The chemical problem at this site on a Chloroflexota thioredoxin was one of mixed character. An exposed tryptophan and methionine offered nonpolar surface, but they lay among charged side chains and backbone groups that would need hydrogen-bond partners if a binder displaced their water.

The target sequence was: MSEVNYVTKDKFKEDVLEAGTPILIDFTADWCGPCKMMAPVLAELAKEWEGKIKILKLDVDENKEIAARYGVMSIPTLMLFVNGEVAERLTGYKPKKKLIKKFREYIN

The starting binder, a nanobody, was: QVQLQESGGGLVQAGGSLRLSCAASGNTFSINSMGWYRQAPGKEREFVAAILNPRFTLYADSVKGRFTISRDNAKNTVYLQMNSLKPEDTAVYYCASAPDDYWGQGTQVTVSS

A model of the two together, with the target as the first chain:
Amino acid sequence: MSEVNYVTKDKFKEDVLEAGTPILIDFTADWCGPCKMMAPVLAELAKEWEGKIKILKLDVDENKEIAARYGVMSIPTLMLFVNGEVAERLTGYKPKKKLIKKFREYIN
Amino acid sequence: QVQLQESGGGLVQAGGSLRLSCAASGNTFSINSMGWYRQAPGKEREFVAAILNPRFTLYADSVKGRFTISRDNAKNTVYLQMNSLKPEDTAVYYCASAPDDYWGQGTQVTVSS
């Protein structure tokens, strides 16, 4: 079973900010119903976008410092990091079609 | 549409306290979370605090232990209790809501030394 891996504050610089490919972070929590609805969509996209956009999850309960640093007021929130900077930001549940449309330019 | 109205800003001496309020009106059923940003002259707008649900709050490191966010769902109002204020807290404070990104007009907080 292929899963979207978690990133923690201890590895955030190495795995996200210094990454050589675009990193899409899913800010999430176990208590978040809409996050659970979006998780299978992100798992499908992680496979489809292999080598183009890497998808990681960040648990906001365990990584409040990172969530606060990036001003995450709502979950789920998706943030695309490119060369260590936030290039795109989406809040709330989005169906697969909208996610593909939003991130199309980063997978070509 | 949602309208956000801040109040409670003003001038206060260092070490003092202020309580900001932000009342939401209109189609408030769409609001999931509310919070505060601030912008000092010549600086980028920065996150201050948010309340995502009754048991989950976030604070910027610079305000932890001094500021407390709370929410009254019956009034659709969020509060920011600001204690032990420092001159560095001087800024325009903006209320924001999510997920639909509504913003208030801002309220000035000035902390004199």

All structures and binding effects here came from computation rather than measurement, and may be mistaken. Residues are numbered sequentially along each chain, not by an antibody scheme.

In the starting model, binder Tyr37, Phe47, Ala50, Leu52, Ala96 and Ala98 surrounded the target's loop residue Met73. Binder Ser33 and Tyr37 hydrogen-bonded to the backbone of target Met73 and Gly71, respectively, while CDR2 reached target Trp31 and a nearby helix. A script chose the replacements, all in the binder, and each variant was built on and compared with the incumbent, the best design up to that point.

The first variant was F56L+L58I, in CDR2. Phe56 had rested against target Trp31, Val60, Asp61 and Lys64, and Leu58 against the helix at target Lys64 and Ala67. Predicted binding was reduced, and the complex could not be modelled reliably. Both replacements preserved hydrophobicity, so shape may have mattered, though their effects could not be separated.

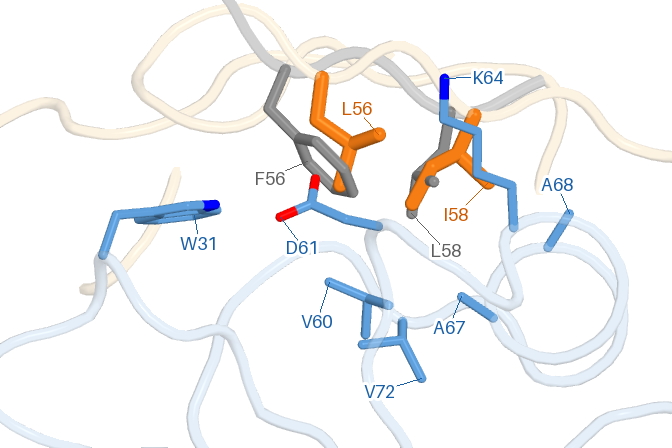
F56L+L58I near target Trp31, Asp61, Lys64 and Ala67, with old side chains gray, new ones orange and target residues blue. Each close-up shows one of several predicted models, with close polar atoms joined by dashes; some don't hold up in repeat predictions, and the text doesn't count them.

T57Y+P99L changed CDR2 Thr57, which grazed target Lys64, and CDR3 Pro99, whose backbone hydrogen-bonded to the target's strand residue Thr91. This variant ranked lower. Its placement was uncertain, leaving no contacts to explain why, although losing proline may have loosened CDR3.

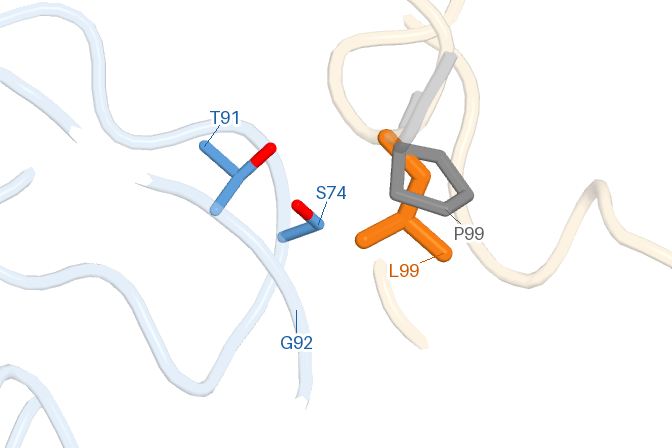
P99L beside target Ser74, Thr91 and Gly92.

F56T+T57M removed the aromatic ring spanning target Trp31, Val60, Asp61 and Lys64, and lengthened its neighbor at the edge of Lys64. Predicted affinity increased, making this the incumbent. Thr56 kept the Trp31 contact and hydrogen-bonded to Asp61, while Met57 remained peripheral and binder Pro99 lost its bond to Thr91. Threonine's methyl and hydroxyl plausibly suited a spot with both a ring and a carboxylate, but a contribution from Met57 could not be excluded.

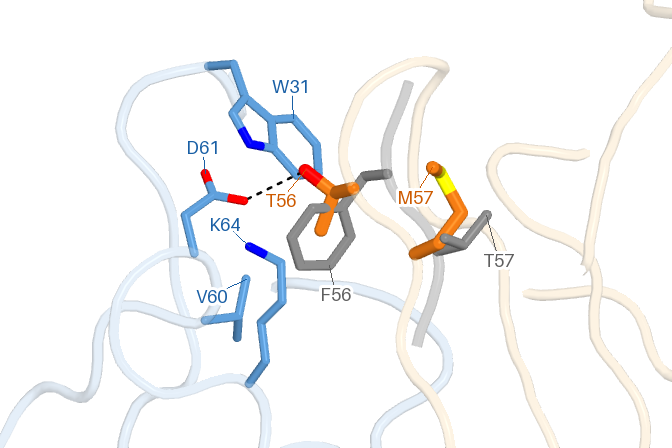
F56T+T57M with target Trp31, Val60, Asp61 and Lys64.

In N53S+T56F, both old CDR2 residues had touched target Trp31, and Thr56 had also bonded to Asp61. The pair was computed to be unfavorable. Ser53 still met Trp31, Phe56 recovered its broad contacts, and binder Leu52 gained one with target Ser74. The added packing apparently did not make up for the missing hydrogen bond, although the serine's part was unresolved.

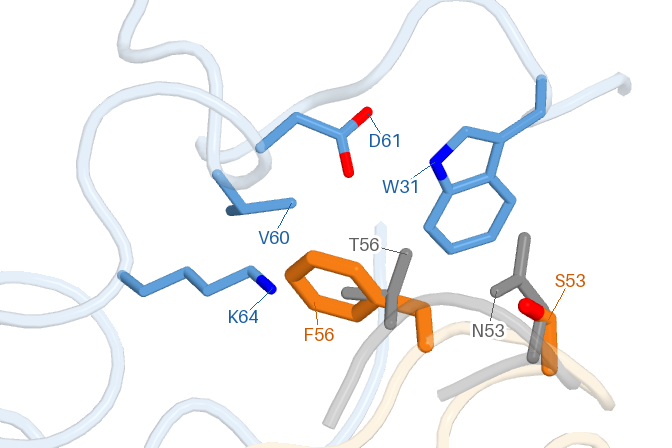
T56F+N53S with target Trp31, Val60, Asp61 and Lys64.

S33T+A50L enlarged two residues at target Met73: CDR1 Ser33, bonded to its backbone, and CDR2 Ala50, in light contact with it. Predicted binding was greatly reduced, and no dependable binding geometry emerged. Threonine retained a hydroxyl, but its methyl or the larger leucine may have crowded the target loop.

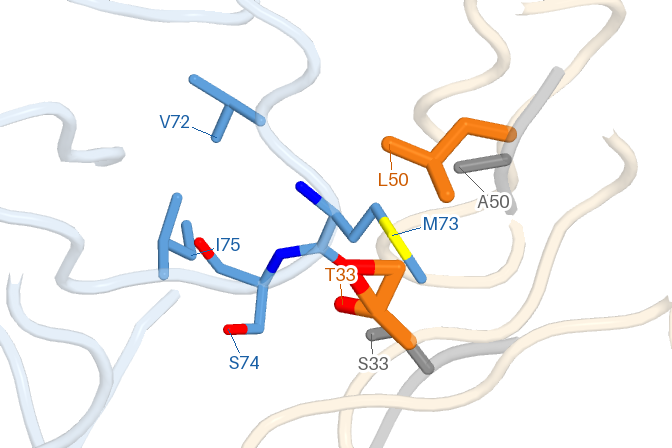
S33T+A50L around target Val72, Met73, Ser74 and Ile75.

L52I+S97L altered CDR2 Leu52, which lay against target Met73, and CDR3 Ser97, which only brushed it. The variant ranked far lower, with its position on the target unresolved. Isoleucine branches closer to the backbone than leucine and might have fitted poorly, or position 97 might have lacked room.

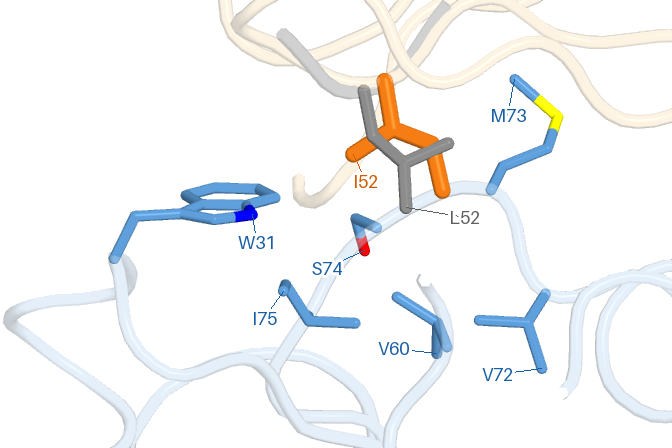
L52I near target Trp31, Met73 and Ile75.

L58D+S97F put a charge in place of Leu58, then touching target Lys64, Ala67 and Ala68, and a ring in place of Ser97 at the margin of Met73. Predicted affinity decreased sharply, and the model gave no trustworthy interface. Aspartate could in principle pair with lysine, but it would cover the alanines poorly; phenylalanine's bulk was another possible cause.

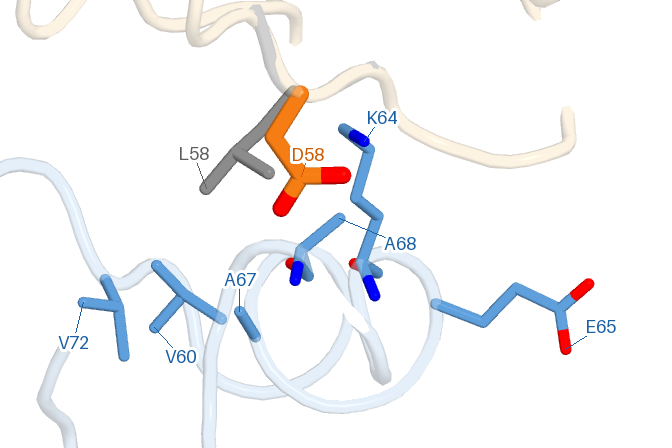
L58D beside target Lys64, Ala67 and Ala68.

N53S+D101L combined a smaller residue against target Trp31 with replacement of CDR3 Asp101, which had no persistent target contact. Predicted binding was improved, and both replacements passed into the incumbent. Ser53 maintained the Trp31 contact, and Leu101 also lacked a steady partner, so the contacts did not explain the gain. The result did suggest that Phe56 had been the liability in N53S+T56F.

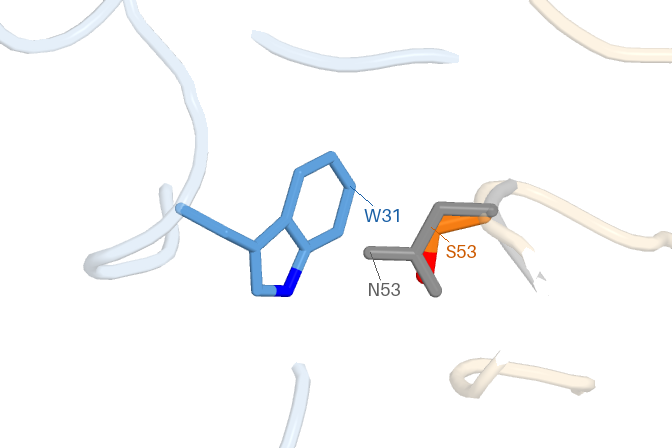
N53S next to target Trp31.

A96L+A98I added bulk to two CDR3 alanines, both skimming target Met73 and Ala98 also reaching Ser74. The combination was computed to be strongly unfavorable. No reliable complex was obtained, perhaps because these light contacts marked spaces too tight for branched side chains.

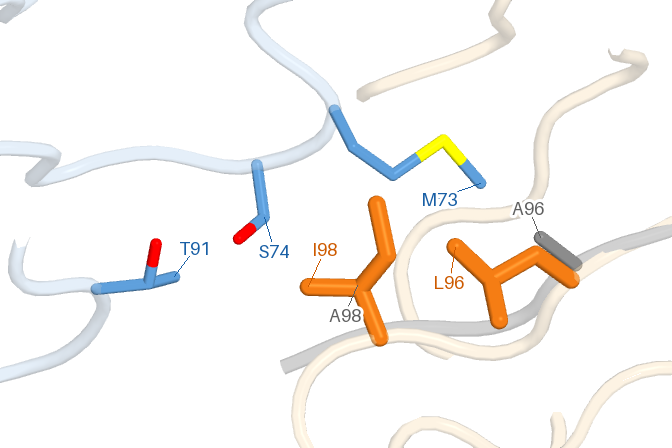
A98I+A96L near target Met73, Ser74 and Thr91.

L52Y+A96I changed Leu52, which now bridged target Trp31 and Met73, along with Ala96 on the fringe of Met73. Here predicted binding was much reduced, and the docking was uncertain. Either larger side chain could have obstructed the methionine's approach.

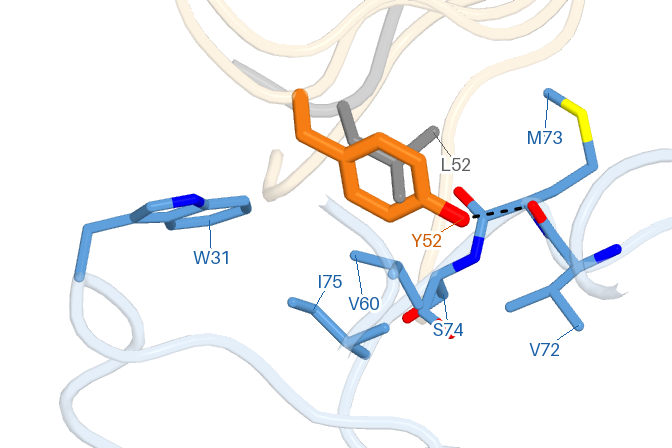
L52Y near target Trp31, Met73 and Ser74.

G35I+P99S replaced CDR1 Gly35, in faint contact with target Met73, and Pro99, lying loosely beside target Ser74 and Thr91. It ranked far below the incumbent and gave no credible bound arrangement. Isoleucine may have occupied space the methionine needed, or serine may have left CDR3 too flexible.

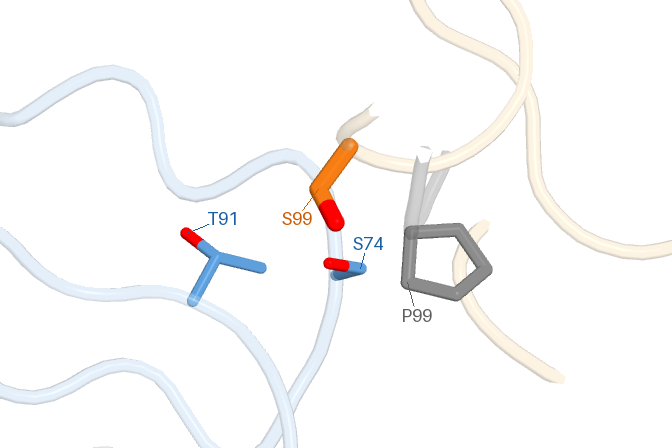
P99S beside target Ser74 and Thr91.

S53T+S97P added a methyl to Ser53, against target Trp31, and constrained the backbone at Ser97, near Met73. Predicted affinity decreased markedly, and the nanobody shifted. Thr53 touched Trp31 and hydrogen-bonded to Asp61, Pro97 grazed Ser74, binder Asn32 reached target Cys32 and Pro34, and binder Ser33 met Ser74. However, Ser33 lost its bond to the Met73 backbone, and binder Phe47 left target Ala68 and Gly71. The new contacts were probably a poor exchange for those anchors.

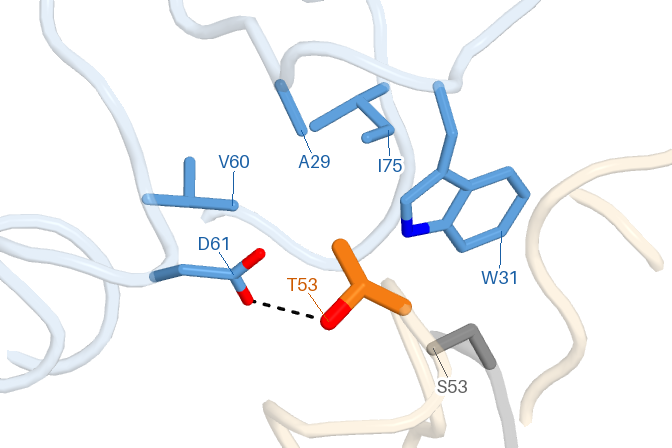
S53T with target Trp31, Val60 and Asp61.

G35A+A98G added a methyl at Gly35 and removed one at Ala98; both had lightly touched target Met73, and Ala98 also Ser74. The exchange was computed to be favorable and became the incumbent. Ala35 made firmer contact with Met73, binder Leu101 now reached it too, and Gly98 stayed marginal. Together the replacements may have seated the methionine better, with alanine filling a gap too small for isoleucine.

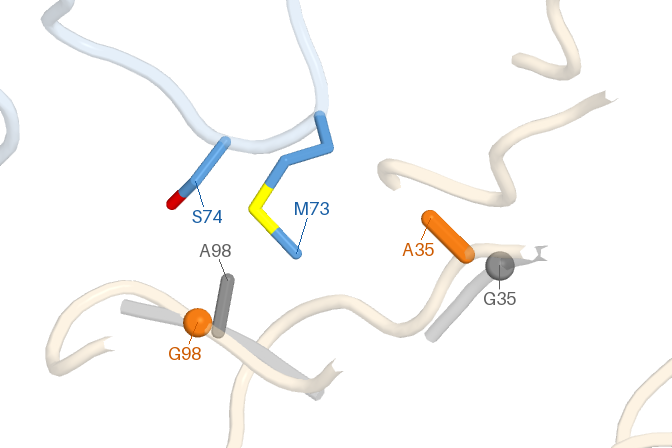
A98G+G35A around target Met73 and Ser74.

A35G+T56F reverted Ala35, against target Met73, and Thr56, which touched Trp31 and bonded to Asp61. The variant ranked much lower. Gly35 barely reached Met73, and Phe56 spread across Trp31, Val60, Asp61 and Lys64 without the hydrogen bond. Binder Ser33 and Ala96 gained packing with Met73, while Leu52 lost Trp31 and gained Ser74. The methyl and the hydroxyl were likely worth more than this extra contact, though their shares were unknown.

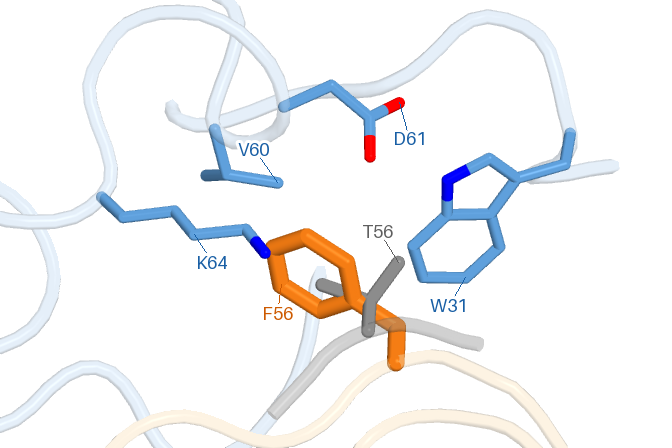
T56F with target Trp31, Val60, Asp61 and Lys64.

T56D+S97R introduced charges at Thr56, the partner of target Trp31 and Asp61, and at Ser97, just within reach of Met73. Predicted binding was severely reduced, with no well-defined complex. Asp56 might have repelled Asp61, and arginine might have fitted badly beside the methionine.

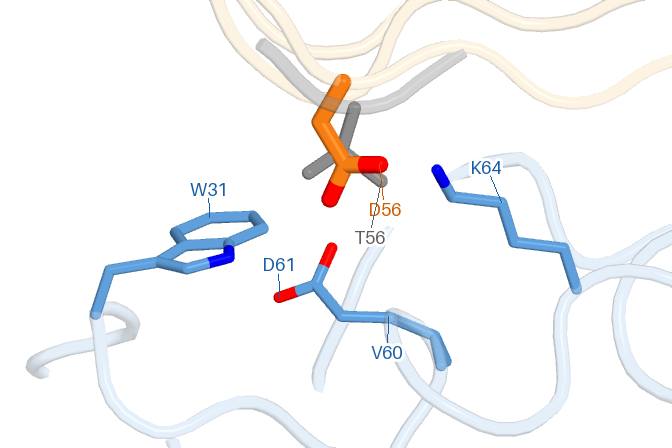
T56D near target Trp31, Asp61 and Lys64.

T56M+G98F exchanged the same threonine, and Gly98 at the edge of target Met73 and Ser74, for larger nonpolar residues. This was computed to be highly unfavorable, and the binding mode was indeterminate. Methionine could not supply threonine's hydroxyl to Asp61, and phenylalanine may have overfilled position 98.

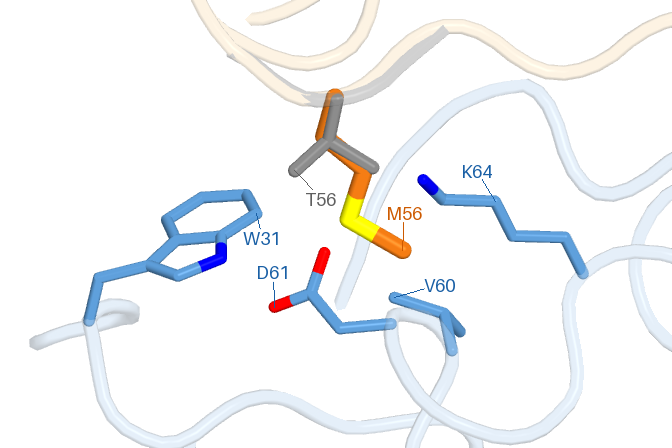
T56M near target Trp31, Val60 and Asp61.

L58Q+A96W made Leu58 polar where it met target Lys64 and Ala67, and placed an indole at Ala96, which skirted Met73. A large decrease in predicted affinity followed, without a reliable structure. Poorer cover of the helix or crowding at the methionine could each have been responsible.

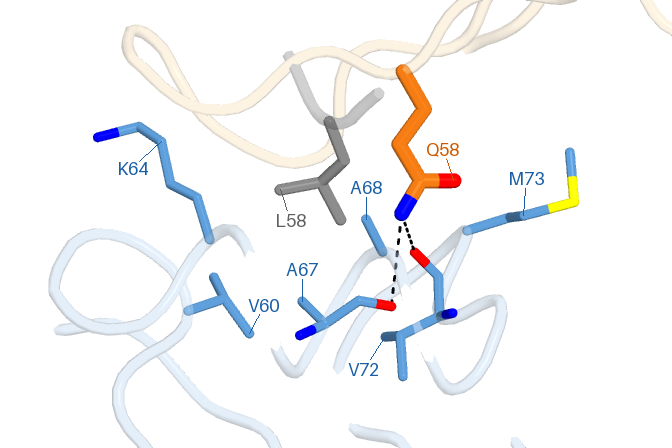
L58Q near target Lys64, Ala67 and Ala68.

The best design overall was therefore the incumbent established by G35A+A98G, carrying G35A+N53S+F56T+T57M+A98G+D101L. It ranked far higher than the start, and its interface was predicted with confidence.

Its sequence was: QVQLQESGGGLVQAGGSLRLSCAASGNTFSINSMAWYRQAPGKEREFVAAILSPRTMLYADSVKGRFTISRDNAKNTVYLQMNSLKPEDTAVYYCASGPDLYWGQGTQVTVSS

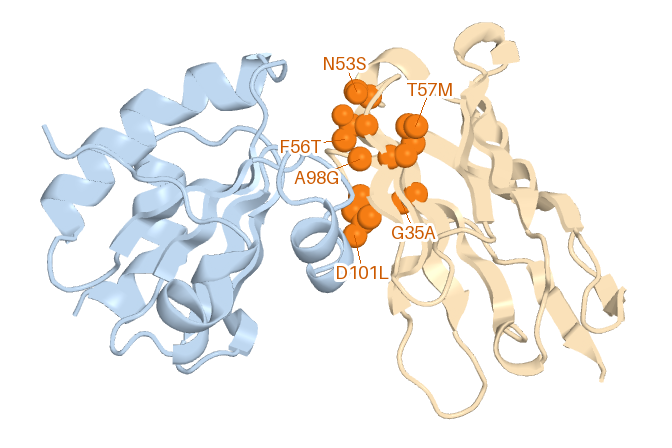
The final complex, with the target pale blue, the binder pale orange and side chains that differ from the start as orange spheres.

For this target, the predictions favored a close, mostly nonpolar enclosure of Met73, formed by binder Ala35, Tyr37, Ala50, Leu52 and Leu101. Hydrogen bonds secured that loop, from binder Ser33 to the Met73 backbone and Ser74, and from Tyr37 to the Gly71 backbone. Target Trp31 was met by Leu52, Ser53 and Thr56, with the small hydroxyl-bearing residue at 56 also engaging Asp61. Hydrophobic residues covered the remaining flank, binder Leu58 at target Lys64 and Ala67, and Phe47 at Ala68 and Gly71.

Because replacements came in pairs, the cautions applied to patterns more than to single residues. The predictions disfavored bulky side chains at binder positions 35, 50 and 96 to 98, reshaping Leu52 or Leu58, losing Pro99, and large nonpolar or acidic residues at 56. They favored small side chains close to the methionine and a hydroxyl facing the aspartate, with the hydrogen bonds to the target backbone kept intact.